# Reshaping a minibinder for a BOD1/SHG1 domain-containing protein

The binder covers a long, mostly helical surface of its target, a BOD1/SHG1 domain-containing protein from jawed vertebrates, where hydrophobic patches lie among charged side chains. The binder has 72 residues and four helices.

Target sequence: VAETAGMAGLPPGDPQMVAMIVNHLKTQGLFDQFRRDCLADVDTKPAYLHLRQRVDNFVSNHLSNHTWSPQLNKNQLRNSIRQLVLQSGMLEQGVDRIVAQVVDPKIHHIFRPQVERVVRQFLSPGSHMEEEEVASLSETDQESSANWNQ

Starting binder: MSIVDKILFRLPGGRGSPGNLDIMKYLAKEYYKKAKKAHKKGKEEESFANQIKVGILDLDLAEKLQKEDEND

Folding the sequences together gives this model.
Amino acid sequence: VAETAGMAGLPPGDPQMVAMIVNHLKTQGLFDQFRRDCLADVDTKPAYLHLRQRVDNFVSNHLSNHTWSPQLNKNQLRNSIRQLVLQSGMLEQGVDRIVAQVVDPKIHHIFRPQVERVVRQFLSPGSHMEEEEVASLSETDQESSANWNQ
Amino acid sequence: MSIVDKILFRLPGGRGSPGNLDIMKYLAKEYYKKAKKAHKKGKEEESFANQIKVGILDLDLAEKLQKEDEND
């Protein structure tokens, strides 16, 4: 339809189409709101507490090889410990587990329905009747979606 | 993989990114607060340990913290 070409002249699934939709979601603030909602829950999850404990223990163990004094070279110690932590994979593994506990549950109930609505608008902007019918059948309204703080 | 799934893969901190929901910066900020609190109480060993933890997670914040301590 000629009206839809003004919003998206790209085939479905095209990487440029994905980038356009992502950019639109960002300008609407949906990514930022989702990020804030996720971060509000991070410190309540077991994976976060576990990663924190692993970092604490790793640093404590490595600092125990030194007698503490104010003259310790902070930059040398920080850089050596940081390199060991990065090589261990503990940060990457811990972040992955936190994401699974915080982000994955909220994606399906909160963010995905919003993305689906925007995608339909990009692919079929003249299908307002279909959009209304989908919305009336969907449980993605404000009552069924929870802010991450609710 | 649907277009919706491709879009969700682009989420910051999602499974298709390097896992960065700024969680490392979130944790670094918590250690930064602990380092400043310990320093104000004169607990310099505790402050030092927390500064190391900041540097593991966020080098820019660690450099900011070091500059602040040098100016005290």
């Amino acid at each position: 339809v000629a009206e839809t070409a003004g919003m998206a002249g790209l085939p479905p699934g095209d990487p440029q189409m994905v980038a356009m939709i992502v950019n639109h979601l960002k300008t609407q603030g949906l990514f930022d709101q989702f990020r804030r909602d996720c971060l509000a829950d991070v410190d309540t999850k077991p994976a976060y507490l576990h990663l924190r404990q692993r970092v604490d223990n790793f640093v404590s163990n490595h600092l125990s090889n030194h007698t503490w004094s104010p003259q310790l070279n902070k930059n040398q110690l920080r850089n050596s410990i940081r390199q060991l932590v990065l090589q261990s994979g503990m940060l990457e593994q811990g972040v992955d587990r936190i994401v699974a506990q915080v982000v994955d549950p909220k994606i399906h109930h909160i963010f995905r329905p919003q993305v689906e609505r925007v995608v339909r608008q990009f692919l079929s902007p003249g299908s307002h009747m279909e959009e209304e019918e989908v919305a009336s059948l969907s449980e993605t309204d404000q009552e069924s979606s929870a802010n991450w703080n609710q | 993989m649907s277009i919706v799934d491709k879009i969700l893969f682009r989420l910051p901190g999602g499974r298709g990114s390097p896992g960065n929901l700024d969680i490392m910066k979130y944790l670094a900020k918590e250690y930064y607060k602990k380092a400043k609190k310990a320093h104000k109480k004169g607990k310099e060993e505790e402050s030092f340990a927390n500064q190391i933890k900041v540097g593991i997670l966020d080098l820019d914040l660690a450099e900011k913290l070091q500059k602040e301590d040098e100016n005290d």

All structures and outcomes here are computed predictions, untested by experiment. Each design makes one change to the incumbent, the best binder so far.

## 1. Position 7

Ile7, in helix 1, nestles against the target's Ile21, Val22 and Val115. Is threonine in place of Ile7 predicted to be affinity-enhancing, affinity-reducing or affinity-neutral?

Result: Strongly affinity-reducing in the prediction, so isoleucine stays. Threonine finds no lasting partner, the binder shifts, and its Lys6 loses a hydrogen bond to the backbone of target Gly13. A smaller, polar side chain probably fills this greasy patch poorly.

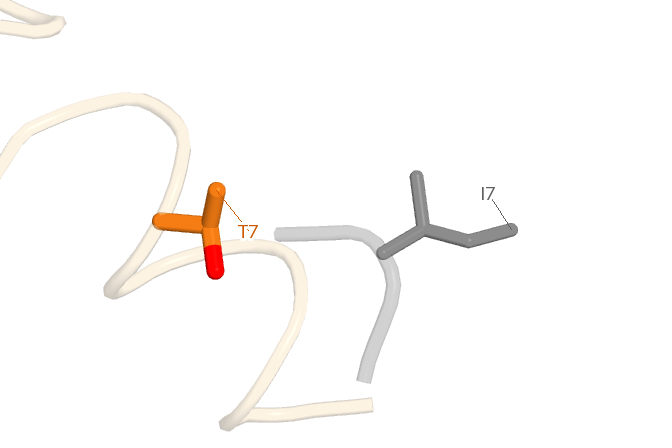
Threonine in place of Ile7, with the old binder overlaid on the new pose: the old side chain is gray, the new one orange, and target residues, blue in other close-ups, are too distant to appear. These views use one predicted model apiece and draw its polar contacts as dashes; the discussion ignores those that don't recur across predictions.

## 2. Position 8

Leu8, in helix 1, lies against target Ile107, Phe111 and Arg112. Which way does predicted affinity move with glutamine in place of Leu8?

Result: Sharply downward, and the incumbent stands. The variant cannot be placed reliably, so its contacts are unknown. Burying a polar amide among hydrophobic neighbours is the likely cost.

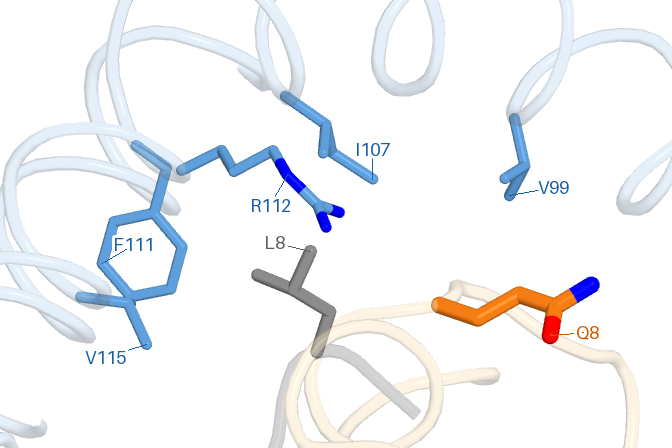
Glutamine in place of Leu8, overlaid on the earlier pose, with target Ile107, Phe111 and Arg112.

## 3. Position 53

Lys53, in helix 3, rests on target Val55 and Val59 and forms a salt bridge with Asp56. Does phenylalanine in place of Lys53 strengthen predicted binding?

Result: No, predicted binding gets far weaker, and lysine stays. No trustworthy arrangement emerges. Lysine plausibly suits this mixed surface by offering both a hydrocarbon stem and a charged tip, whereas phenylalanine is bulky and uncharged.

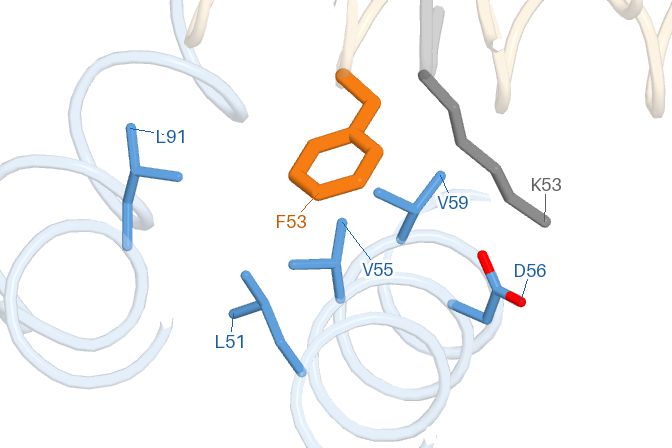
Phenylalanine in place of Lys53, with target Val55, Asp56 and Val59.

## 4. Position 12

Pro12, in helix 1, touches target Phe31. Suppose the binder has phenylalanine in place of Pro12. What happens to binding?

Result: It is predicted to improve, and this design becomes the incumbent. The ring keeps target Phe31 and reaches Phe34, Ile107 and Phe111, apparently filling an aromatic pocket that proline is too short to occupy.

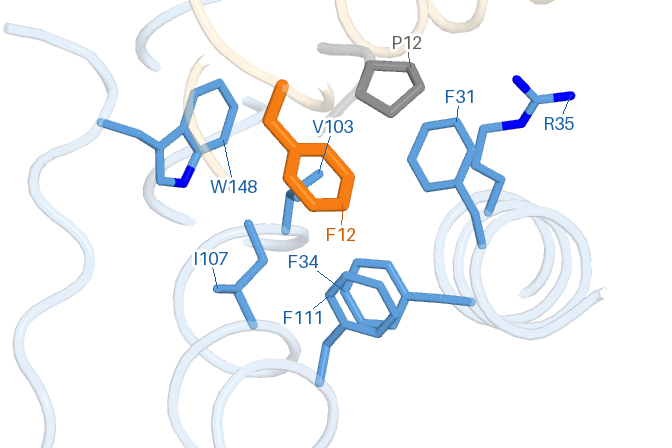
Phenylalanine in place of Pro12, with target Phe31, Phe34, Ile107 and Phe111.

## 5. Position 3

Ile3, in helix 1, meets target Gly13, Met17, Val18 and Val119. True or false: phenylalanine in place of Ile3 favors binding relative to the incumbent?

Result: False; predicted binding is about the same, so isoleucine stays. The ring adds the target's Pro12 and Ile21, while binder Lys6 leaves target Val18. Gain and loss may cancel.

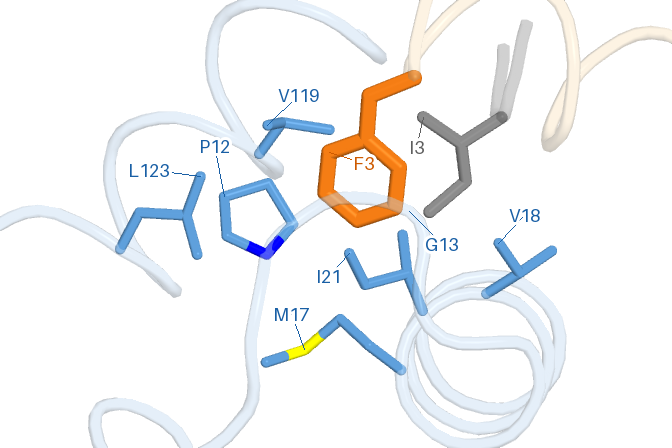
Phenylalanine in place of Ile3, with target Pro12, Met17, Val18, Ile21 and Val119.

## 6. Position 31

Tyr31, in helix 2, leans on target Val55 and hydrogen-bonds to Asp56 and the Arg52 backbone. Does serine in place of Tyr31 count as affinity-enhancing, affinity-reducing or affinity-neutral?

Result: Affinity-reducing, by a large computed margin, so tyrosine stays. Serine holds no stable contact, probably because its hydroxyl cannot reach as far. A new salt bridge from binder Glu30 to target Arg52 does not compensate.

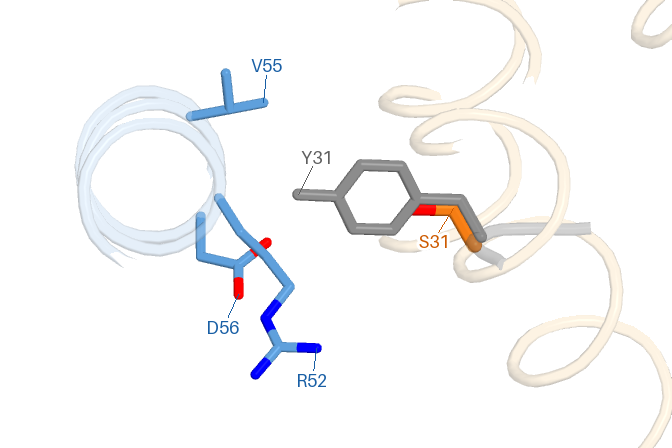
Serine in place of Tyr31, with target Arg52, Val55 and Asp56.

## 7. Position 19

Gly19, in helix 2, has no regular partner on the target. In which direction does modelled affinity move with isoleucine in place of Gly19?

Result: Upward, giving a new incumbent. Isoleucine settles against target Arg35 and Val103. It likely fills a gap, and may also steady the helix by replacing flexible glycine.

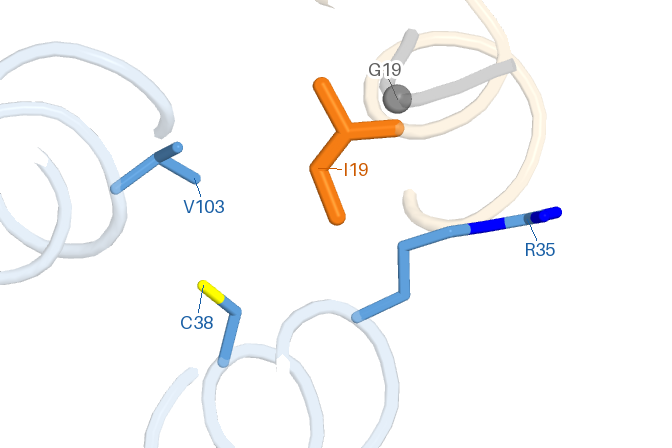
Isoleucine in place of Gly19, with target Arg35, Cys38 and Val103.

## 8. Position 30

Glu30, in helix 2, grazes target Tyr48. Does valine in place of Glu30 strengthen binding?

Result: No, predicted binding stays about the same, and glutamate remains. Valine only brushes target Tyr48 and Arg52. Elsewhere, binder Asn20 gains a hydrogen bond to target Asp96 while binder Tyr26 loses its bond to target Asp43, perhaps an even trade.

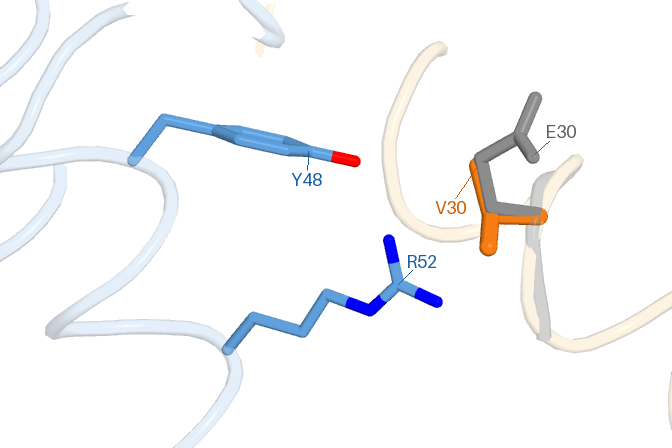
Valine in place of Glu30, with target Tyr48 and Arg52.

## 9. Position 66

Gln66, in helix 4, skims target Asn75 and Arg78. Suppose methionine is put in place of Gln66. What happens to binding?

Result: Little change is predicted, and the incumbent stands. Methionine touches the same residues just as lightly, so it probably buries little extra surface.

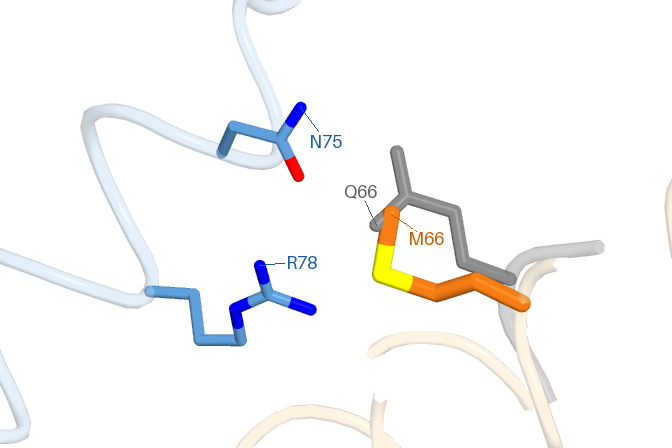
Methionine in place of Gln66, with target Asn75 and Arg78.

## 10. Position 48

Phe48, in helix 3, sits against target Trp68, Lys74 and Leu77. True or false: leucine in place of Phe48 favors binding?

Result: False; computed binding is essentially unaffected, and phenylalanine stays. Leucine loses target Leu77 but keeps Trp68 and Lys74, and binder Glu44 now meets that tryptophan too. A smaller hydrophobic residue seems sufficient here.

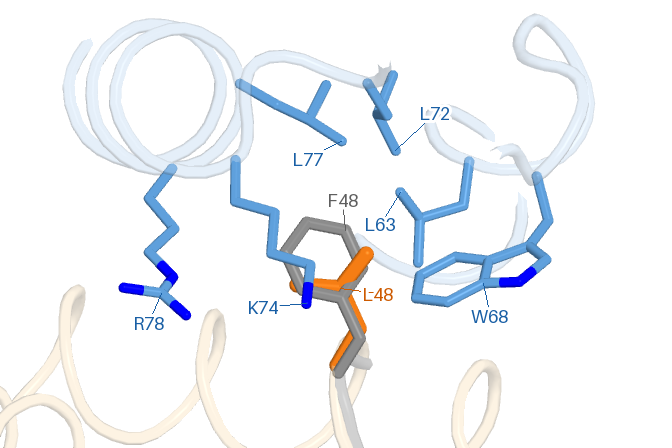
Leucine in place of Phe48, with target Trp68, Lys74 and Leu77.

## 11. Position 12

The incumbent's Phe12 lies among target Phe31, Phe34, Val103, Ile107 and Phe111. Is proline in place of Phe12 affinity-enhancing, affinity-reducing or affinity-neutral?

Result: Affinity-reducing, as modelled, so phenylalanine is kept. Proline makes no persistent contact, which suggests that filling the pocket still matters with binder Ile19 present.

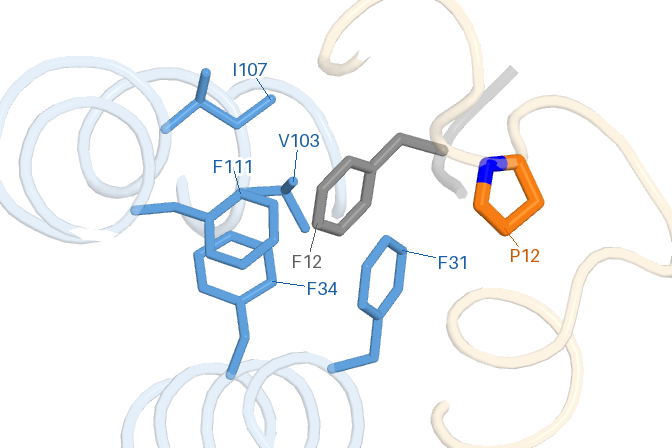
Proline in place of Phe12, with target Phe31, Phe34, Val103, Ile107 and Phe111.

## 12. Position 45

Glu45, in helix 3, rests on target Trp68. Where does predicted affinity go with tyrosine in place of Glu45?

Result: It stays roughly put, and glutamate remains. Tyrosine keeps target Trp68 and adds Leu63, while binder Lys6 loses its hydrogen bond to target Gly13. Extra packing here may be worth little.

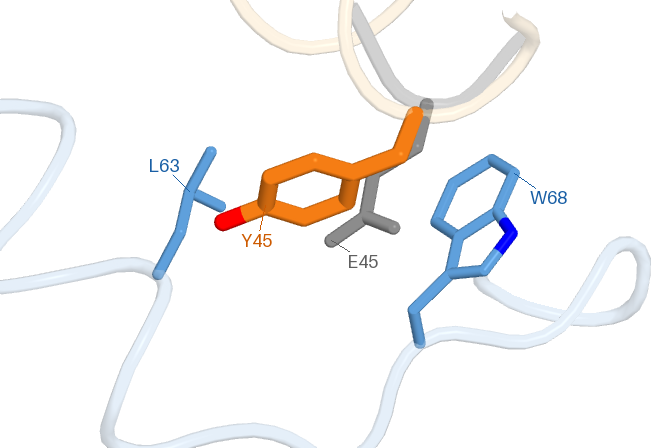
Tyrosine in place of Glu45, with target Leu63 and Trp68.

## 13. Position 69

Asp69, in helix 4, only just reaches target Lys74. Does leucine in place of Asp69 strengthen binding?

Result: Yes, predicted binding strengthens, and this design becomes the incumbent. Leucine has no sustained contact with the target. Elsewhere, binder Glu30 gains a hydrogen bond to target Tyr48 and a salt bridge with Arg52. The contacts at position 69 do not explain the gain; leucine's greater preference for helices is one possibility.

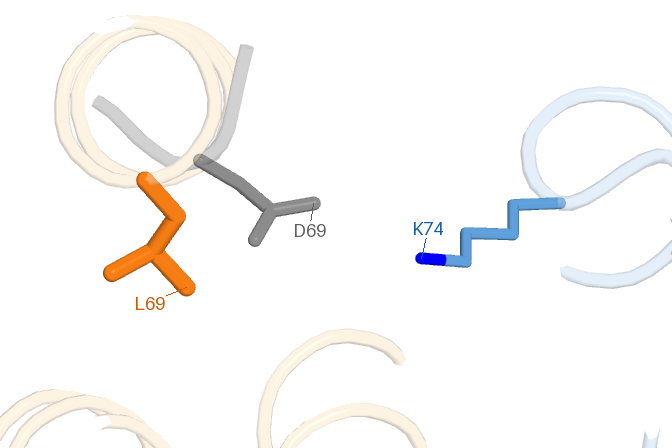
Leucine in place of Asp69, with target Lys74.

## 14. Position 62

Ala62, in helix 4, makes no consistent target contact. Suppose the binder carries tyrosine in place of Ala62. How does binding respond?

Result: Hardly at all in the prediction, so alanine stays. Tyrosine lies along target Lys74 and Arg78 and hydrogen-bonds to Asn75. However, binder Ile52 loses target Leu63 and Ile81, and binder Gly55 loses its backbone hydrogen bond to target Arg82, possibly offsetting the additions.

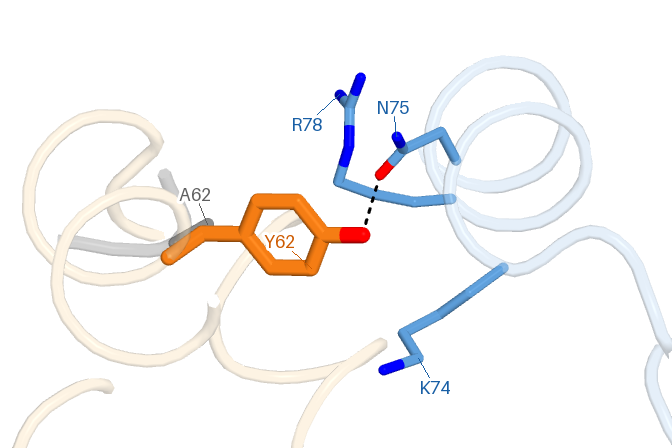
Tyrosine in place of Ala62, with target Lys74, Asn75 and Arg78.

## 15. Position 66

The binder's Gln66 still brushes target Asn75 and Arg78. True or false: leucine in place of Gln66 favors binding?

Result: False; modelled binding is much the same, and glutamine stays. Leucine merely grazes target Arg78. As with methionine, the position seems too peripheral to reward a hydrophobic side chain.

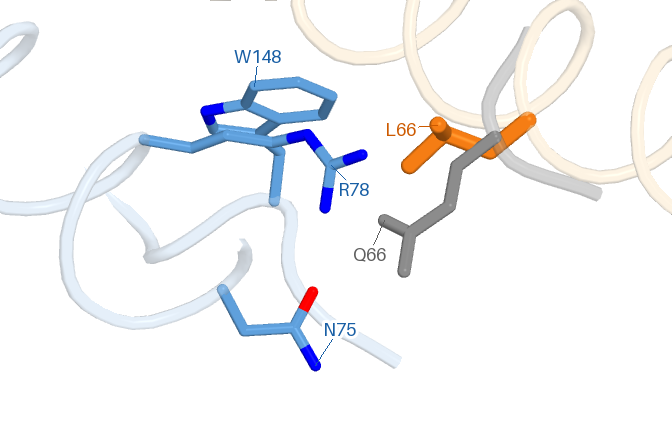
Leucine in place of Gln66, with target Asn75, Arg78 and Trp148.

## 16. Position 15

Arg15, in the loop after helix 1, touches target Glu92. Is lysine in place of Arg15 affinity-enhancing, affinity-reducing or affinity-neutral?

Result: Affinity-neutral by prediction, so arginine stays. Lysine keeps the contact and forms a salt bridge with target Glu92. The charge is unchanged, which may be why the swap matters little.

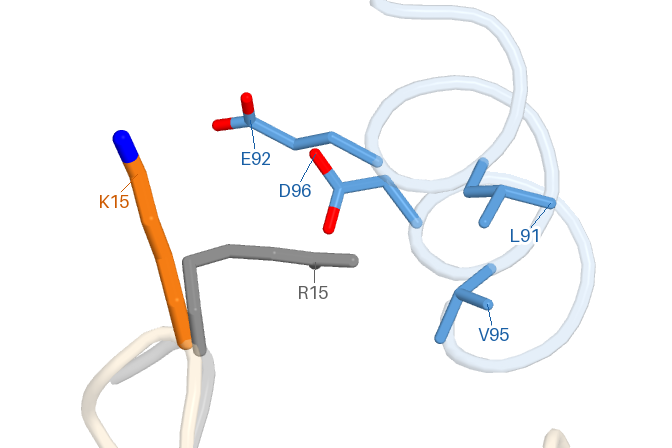
Lysine in place of Arg15, with target Leu91, Glu92, Val95 and Asp96.

## What the target wants

The best design carries phenylalanine in place of Pro12, isoleucine in place of Gly19 and leucine in place of Asp69. It is predicted to bind far better than the start, with a confidently modelled interface.

Final binder: MSIVDKILFRLFGGRGSPINLDIMKYLAKEYYKKAKKAHKKGKEEESFANQIKVGILDLDLAEKLQKELEND

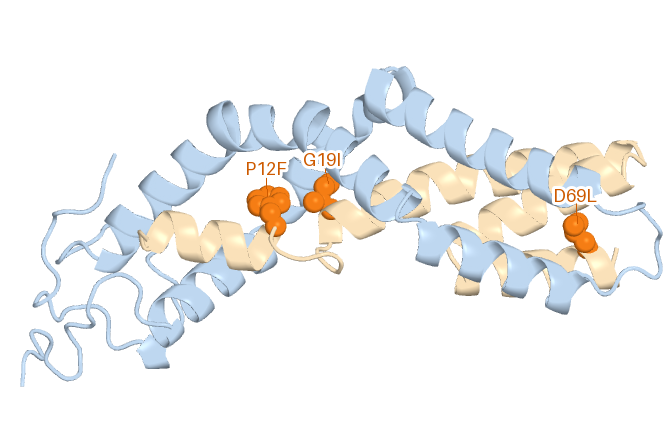
The whole final complex, with the target pale blue, the binder pale orange and the side chains that differ from the start as orange spheres.

The predictions favor a hydrophobic face on binder helix 1, with Ile7 and Leu8 on nonpolar patches and Phe12 among the target's phenylalanines. Further along the binder, they favor Ile19 beside target Arg35 and Val103. Around target Val55 and Asp56, they favor long side chains that combine packing with a polar tip, as binder Tyr31 and Lys53 do. Leucine is also preferred to aspartate at binder position 69, for unclear reasons.

The changes to avoid in the binder, by these predictions, are polar residues at 7 or 8, short ones at 12, 19 or 31, and phenylalanine at 53. Those tried at 3, 15, 30, 45, 48, 62 and 66 make little difference, even where they add contacts.